Designing a minibinder against the lipoprotein Blc

The target is the bacterial outer membrane lipoprotein Blc: MKNKLISLLAGLFTALISACASQSLSPVKPVSYVNLNQFMGDWYVIACIPTVIETEAYNAIESYQLEKDGSINTTFVFRKGGFDGSEKRYNPHGFVVENTGNAVWGMQFIWPFKSEFIIAYLDKDYTNTIIARNARDYVWIMARTPFIKDSRSQELTKTVANLGYDVSKLRKVPHQPH

The starting binder is: DRKERLRRELRRAMRELERKFPNNPALLRALRRLFRRFEASDDEDELEQFLAVLQMILNDPPQ

The predicted pose of the binder on its target:
Amino acid sequence: MKNKLISLLAGLFTALISACASQSLSPVKPVSYVNLNQFMGDWYVIACIPTVIETEAYNAIESYQLEKDGSINTTFVFRKGGFDGSEKRYNPHGFVVENTGNAVWGMQFIWPFKSEFIIAYLDKDYTNTIIARNARDYVWIMARTPFIKDSRSQELTKTVANLGYDVSKLRKVPHQPH
Amino acid sequence: DRKERLRRELRRAMRELERKFPNNPALLRALRRLFRRFEASDDEDELEQFLAVLQMILNDPPQ
Repeated sequence: MKNKLISLLAGLFTALISACASQSLSPVKPVSYVNLNQFMGDWYVIACIPTVIETEAYNAIESYQLEKDGSINTTFVFRKGGFDGSEKRYNPHGFVVENTGNAVWGMQFIWPFKSEFIIAYLDKDYTNTIIARNARDYVWIMARTPFIKDSRSQELTKTVANLGYDVSKLRKVPHQPH
Repeated sequence: DRKERLRRELRRAMRELERKFPNNPALLRALRRLFRRFEASDDEDELEQFLAVLQMILNDPPQ
């Protein structure tokens, strides 16, 4: 009688371990170090898996400025629905998480909540970056220029896929010189 | 009306948060307080911003 119960529990234990492993994502690995002063300034959003805010964004730019207290003043600006669309502007405040090499920030759109912001890719010249989240819900591919070579865009998209994102959800953000 | 669609999405997100985190009353109290303010807003950008925040919390809740 009791041997059947032990066998059932062993089977359940094996199933639970398999289910947990198959449903969990490993943490996104941030870059080891970011020089914050070098990271500041304007970043063009090349492509993203967007939040509801930027699903129709054109000419999207994220601008960062380091404050004296070590926080980051952020401006996110775009045209909605087309190049002649209304300007949308958001000013979330960034808070750098200690002991992350400056690669993990909390981005505050509405006090008191801070949204995860992980610098998961940054080239040595600070010209291309990927901002990711552990949930793999949203991602931003950004560059210092509004246009990058197609081959470079494909490399960055592959990096996003290797982070565990469904890259079929990426939207290329249209840009034009002003 | 896009604002009413956003308010419906906000209500849906709040129901999901209540269902997903029933044992975090401090989080839910803070979110309910904000929800009452933002749902009453006639500013589409405020509605979108709050919806984005709710959706990010649903996917990666704060500590």

All structures and effects on binding described here are computed, and none has been tested experimentally.

If E48M and N59L were made in the starting binder, would binding suffer? Yes, it is predicted to weaken. Both sites lie in the binder's third helix. Glu48 forms a salt bridge with the target's Lys80, which Met48 trades for packing against Val52 and Ile53. Leu59 still touches the target's Asp137 but cannot hydrogen-bond to it as Asn59 does. Either polar loss could be responsible. The starting binder remains the parent sequence, the best design so far and the basis of the next mutant.

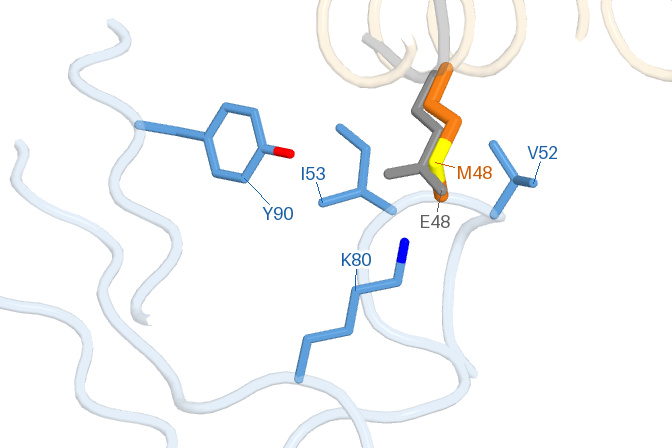
E48M near the target's Val52, Ile53, Lys80 and Tyr90, with the old side chain gray, the new one orange and target residues blue. Only one of the repeated predictions is pictured each time, with dashes for its possible hydrogen bonds; the description keeps to bonds found in a majority of the models.

How does R2E affect the favourability of binding? It is essentially unaffected in the model. Arg2, in the first helix, sits near the like-charged Lys80 of the target, while Glu2 finds no lasting partner. Any repulsion there is probably too weak to matter, and the parent sequence stays.

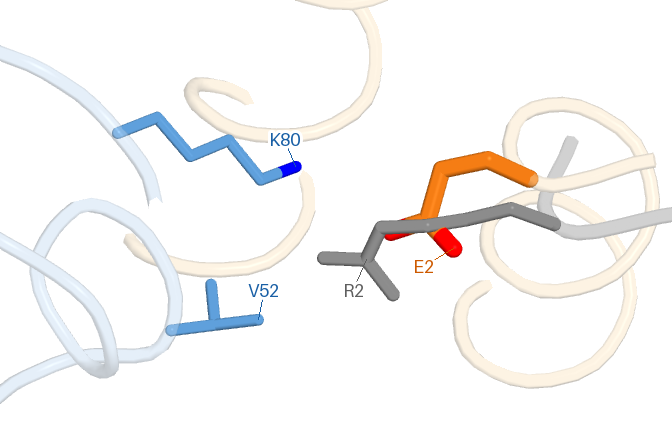
R2E with the target's Val52 and Lys80.

How does the Q55M mutant compare with the parent sequence in affinity? It is predicted to match it closely. Gln55, in the third helix, only grazes the target's Val52 and Tyr138, and Met55 only grazes Tyr138. A greasier side chain seems to gain little where so little is buried, so Gln55 stays.

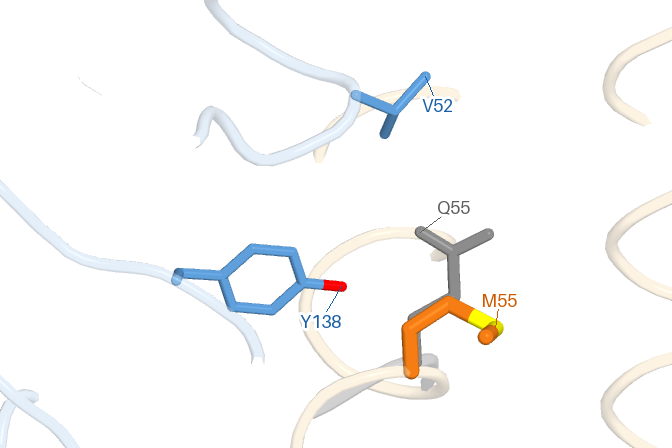
Q55M beside the target's Val52 and Tyr138.

Is binding preserved in the mutant with D45S and A52P? No, predicted binding is greatly reduced. Ser45 gives up the packing and salt bridge that Asp45 makes with the target's Lys88, although the binder's Glu48 takes over the bridge. Pro52 touches the target's Ile53 as Ala52 does, but proline lacks a backbone amide hydrogen and may distort the third helix. Consistent with that, contacts change along the helix: Glu44 loses the target's Lys80, Gln49 loses Ile53 and Met56 loses Phe109. The pair is dropped, with the blame undivided.

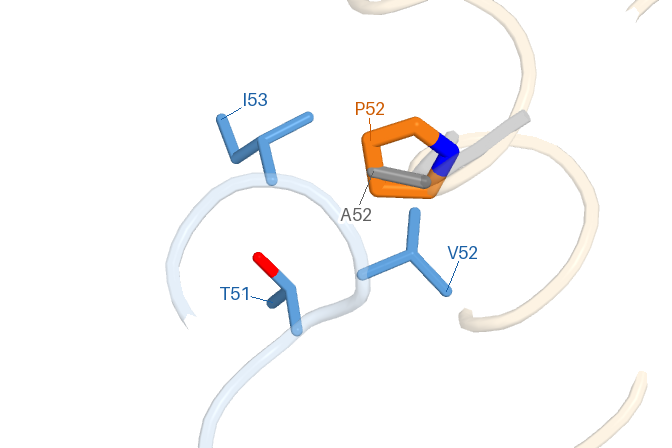
A52P next to the target's Thr51, Val52 and Ile53.

F50D with P62A: keep or toss? Toss, since modelled binding is far worse. Phe50, in the third helix, rests on the target's Ile110, and Pro62, in the binder's tail, rests on Phe113. Neither replacement holds a contact. The binder shifts on the target, and its Leu34 and Phe38 also lose their contacts with Phe113 and Ile110, respectively. A charged aspartate is probably ill suited to this hydrophobic patch, though the lost proline may contribute.

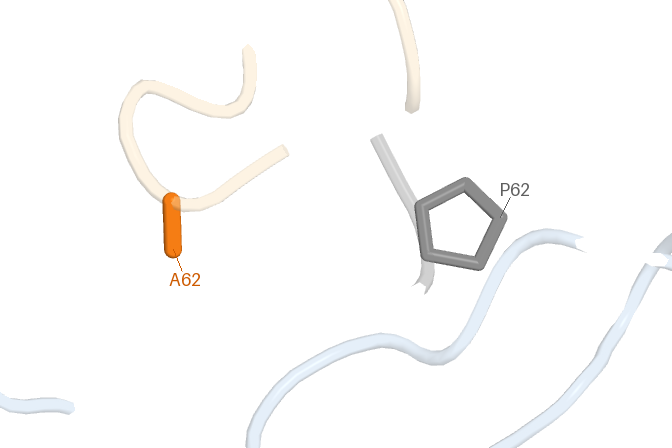
P62A, with the old binder laid onto the new pose and no target residue close enough to be drawn.

Would binding suffer if L31Q and M56Q were made? Yes, severely, according to the prediction. Leu31, in the second helix, packs against the target's Phe113, whereas Gln31 hydrogen-bonds to the backbone of Trp111. Met56, in the third helix, nestles among the target's Phe109, Ser115, Arg133 and Tyr138, and Gln56 keeps none of these as the binder moves. One new hydrogen bond apparently cannot repay the lost nonpolar packing, and neither replacement is kept.

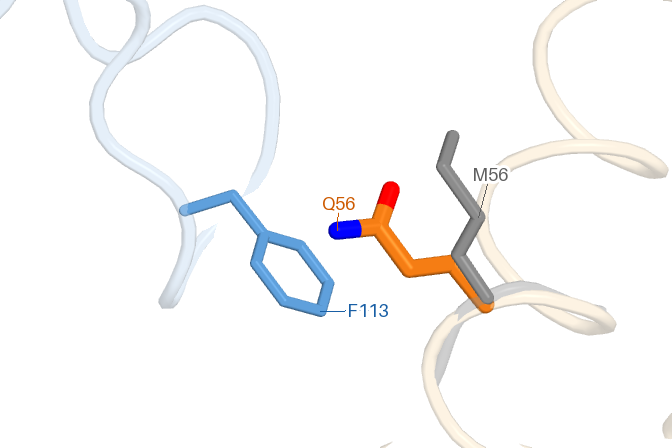
M56Q with the target's Phe113, the old binder laid onto the new pose.

What do Q49R and Q55H do to the favourability of binding? They leave it about where it was, as computed. Gln49, in the third helix, lies against the target's Ile53, Tyr90, Phe109 and Ile110. Arg49 keeps the packing on Tyr90 and Ile110 and hydrogen-bonds to the backbone of Phe109, plausibly an even trade. His55 merely brushes the target's Tyr138. The parent sequence is unchanged.

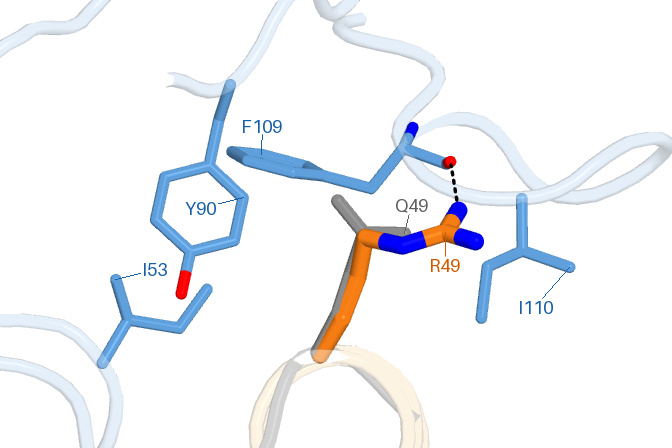
Q49R among the target's Ile53, Tyr90, Phe109 and Ile110.

How does a mutant carrying I57W and D60K measure up against the parent sequence? Its predicted affinity falls short. Trp57, late in the third helix, touches the target's Phe113 just as Ile57 does. In the tail, Lys60 removes the proximity of Asp60 to the like-charged target residue Glu116 but forms no salt bridge. The binder's Leu34 also loses the target's Ile110, so the bulky indole may be disturbing nearby packing. Both replacements are discarded.

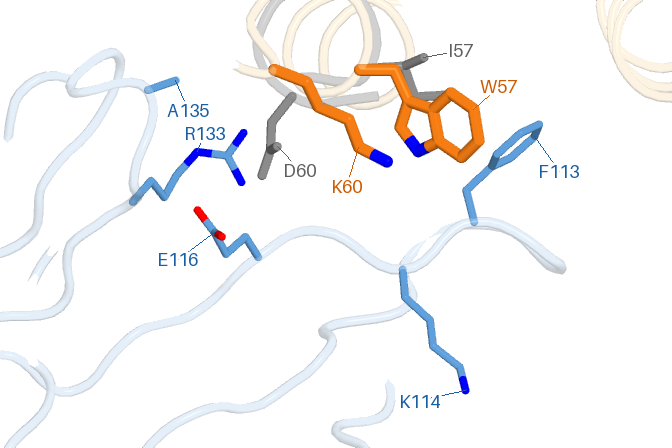
I57W and D60K with the target's Phe113, Lys114, Glu116, Arg133 and Ala135.

Does binding survive F38V together with M56Q? It is predicted to drop sharply. Valine is too short to reach the target's Ile110, which Phe38 covers from the second helix. This time Gln56 hydrogen-bonds to the target's Ser115 and Arg133 and packs against Arg133 and Tyr138, but it misses Phe109. Both mutants containing M56Q do badly, which suggests a preference for methionine, though each also removes another hydrophobic contact. The parent sequence stands.

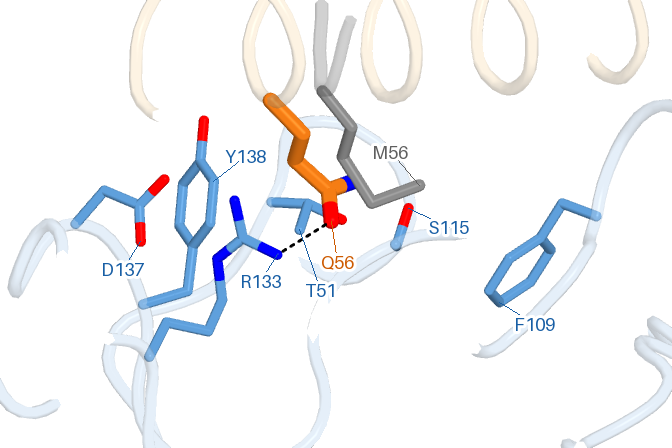
M56Q amid the target's Thr51, Phe109, Ser115, Arg133, Asp137 and Tyr138.

Should Q49L be kept or tossed? Keep it, because predicted binding improves. Leu49 packs against the target's Tyr90, Phe109 and Ile110, while the target's Ile53 slips out of contact with both this residue and the binder's Ala52. The gain therefore seems to come from the kind of contact: leucine fits against aromatic and aliphatic side chains without the cost of stripping water from a polar group. This mutant becomes the parent sequence.

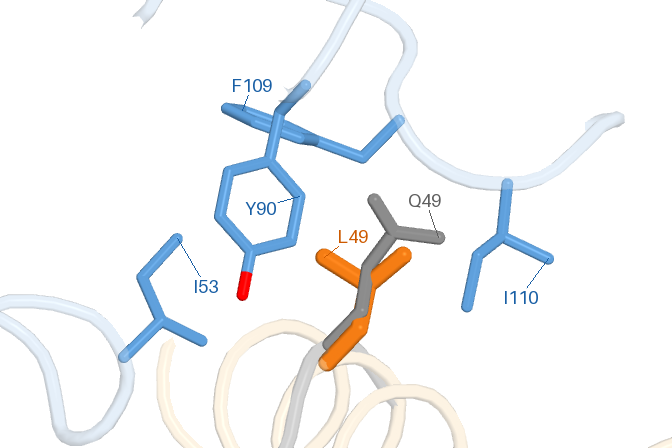
Q49L with the target's Ile53, Tyr90, Phe109 and Ile110.

If L49M and L51H were now made, would binding suffer? Yes, the model has it weakening. Met49 meets the same target residues as Leu49, and His51, also in the third helix, touches the target's Val52 as Leu51 does. The contacts alone do not explain the decline. Methionine's flexibility or histidine's polarity could each carry a cost, and both leucines stay.

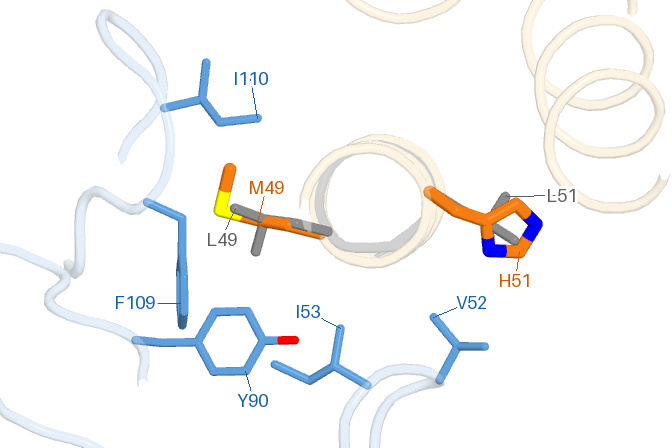
L49M and L51H with the target's Val52, Ile53, Tyr90, Phe109 and Ile110.

How is the favourability of binding affected by L34K and A52M? It is predicted to go up. Lys34, in the second helix, retains the packing of Leu34 against the target's Ile110 and Phe113 and adds a hydrogen bond to the backbone of Trp111. Lysine can do both because its charged tip sits on a long hydrocarbon stem. Ala52 scarcely reaches the target in the parent sequence, whereas Met52 packs against Thr51, Ile53 and Phe109.

Elsewhere, the binder's Ala30 and Val53 gain contact with the target's Phe113, while Glu48 loses its bridge to Lys80, Leu51 loses Val52 and Met56 loses Ser115. That salt bridge therefore appears dispensable. Either replacement could supply the gain, and both enter the parent sequence.

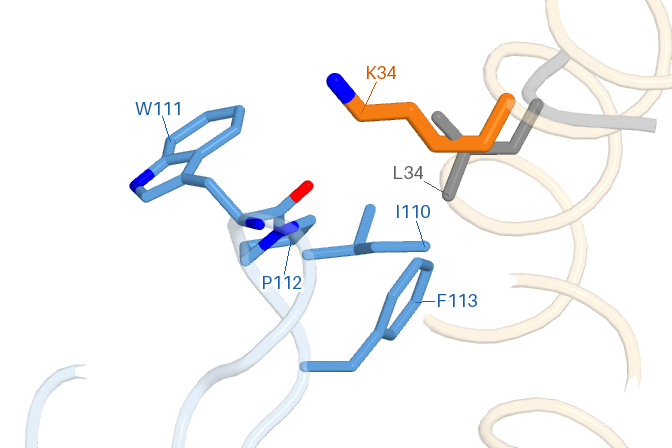
L34K beside the target's Ile110, Trp111, Pro112 and Phe113.

How does the F38Y mutant compare with this parent sequence? The two are nearly equal in predicted affinity. Tyr38 covers the target's Ile110 as Phe38 does, and its hydroxyl finds no target partner. The shared ring is probably what counts, and Phe38 stays.

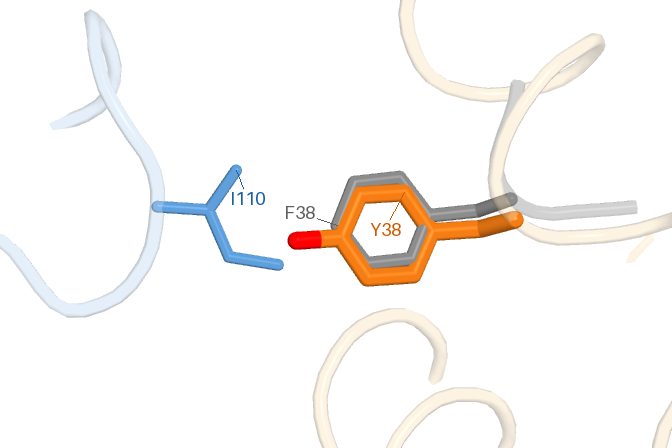
F38Y against the target's Ile110.

Is binding preserved with M56K and I57F? No, it is expected to weaken. Lys56 keeps the backbone hydrogen bond that Met56 now makes with the target's Arg133, packs against Arg133 and Tyr138, and adds Ser115. However, it brings a positive charge close to that arginine. Phe57 touches the target's Phe113, as Ile57 does. Repulsion is a plausible cause, but this is also the second weaker mutant with an aromatic residue at 57. Neither replacement is retained.

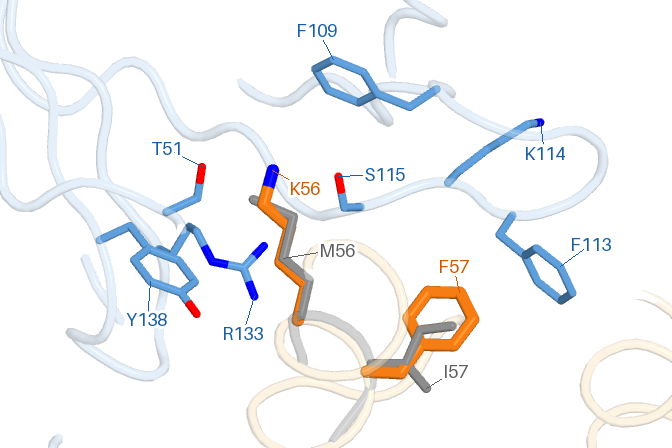
M56K and I57F with the target's Thr51, Phe109, Phe113, Lys114, Ser115, Arg133 and Tyr138.

Keep or toss K34F with E48L? Toss, as computed binding worsens. Phe34 spreads across the target's Ile110, Trp111, Pro112 and Phe113 but cannot make the hydrogen bond of Lys34 to the Trp111 backbone. Glu48 packs against the target's Val52 and Ile53 in the parent sequence, and Leu48 holds only Val52. The lost hydrogen bond may matter, although the earlier mutant with a nonpolar residue at 48 also fared worse.

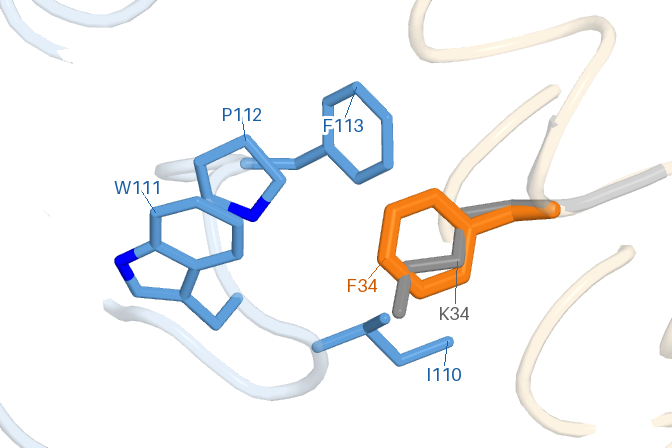
K34F with the target's Ile110, Trp111, Pro112 and Phe113, the old binder laid onto the new pose.

Would A30K harm binding? No, predicted binding holds steady. Ala30, in the second helix, touches the target's Phe113, and Lys30 does the same without gaining a polar partner. Its charged end can presumably remain in water. Ala30 stays.

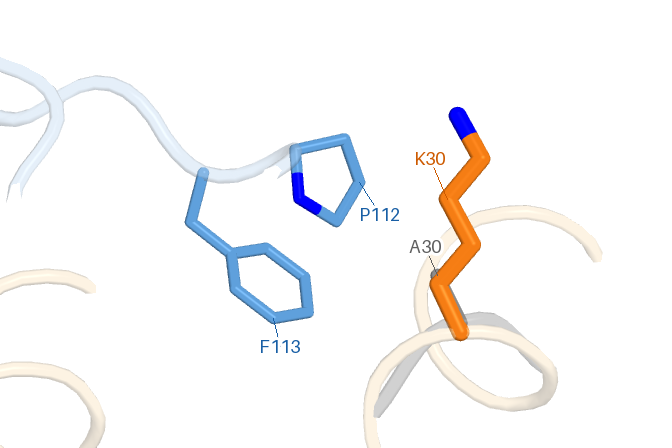
A30K near the target's Pro112 and Phe113.

What does N23R do to the favourability of binding? The model shows little change. This position lies in the loop between the binder's first two helices, where neither asparagine nor arginine keeps in touch with the target. The replacement is not carried forward.

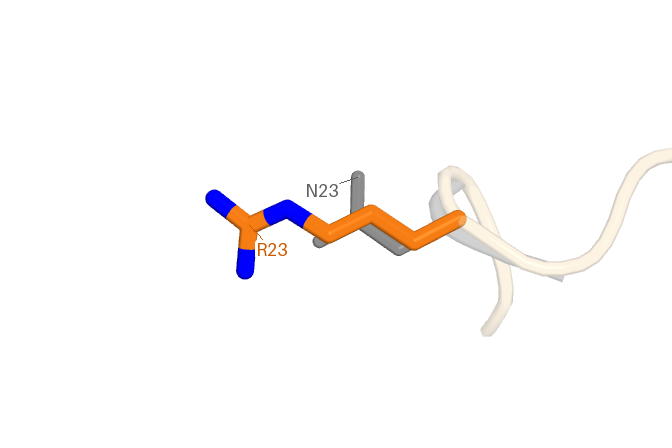
N23R, with no target residue close enough to be drawn.

The best design carries L34K, Q49L and A52M, and is predicted to bind better than the starting binder, with a confidently modelled interface. Its sequence is: DRKERLRRELRRAMRELERKFPNNPALLRALRRKFRRFEASDDEDELELFLMVLQMILNDPPQ

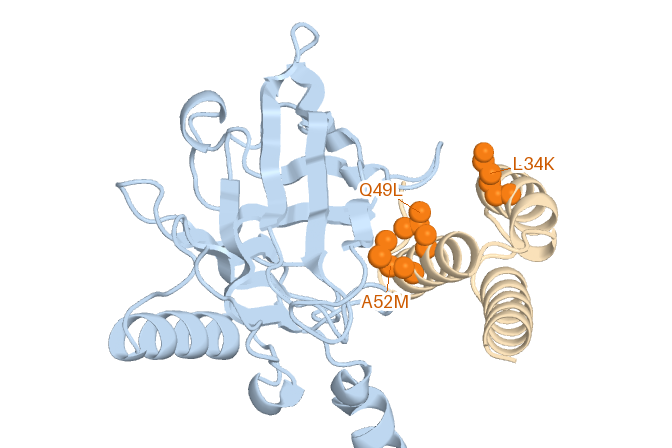
The final complex, with the target pale blue, the binder pale orange and the side chains that differ from the start as orange spheres.

The predictions favor a binder that covers the target's hydrophobic loop from Phe109 to Phe113 with its second and third helices. Binder residues Leu27, Leu31, Val53 and Ile57 gather around Phe113, while Phe50 and an aromatic ring at 38 cover Ile110. The clearest single gain is leucine at 49, against the target's Tyr90, Phe109 and Ile110. Favored as a pair are methionine at 52, reaching the target's Thr51, Ile53 and Phe109, and lysine at 34, combining packing with a hydrogen bond to the Trp111 backbone.

Around this core, the predictions favor retaining Met56 beside the target's Arg133 and Tyr138, Asp45 paired with Lys88, Asn59 bonded to Asp137, and Glu48 near Val52 and Ile53. Binder positions 2, 23, 30 and 55 tolerate the replacements tried. The changes to avoid, all inferred from paired replacements, are proline within the third helix, polar residues at 31, 50 or 56, a small side chain at 38, bulky aromatics at 57 and nonpolar residues at 48.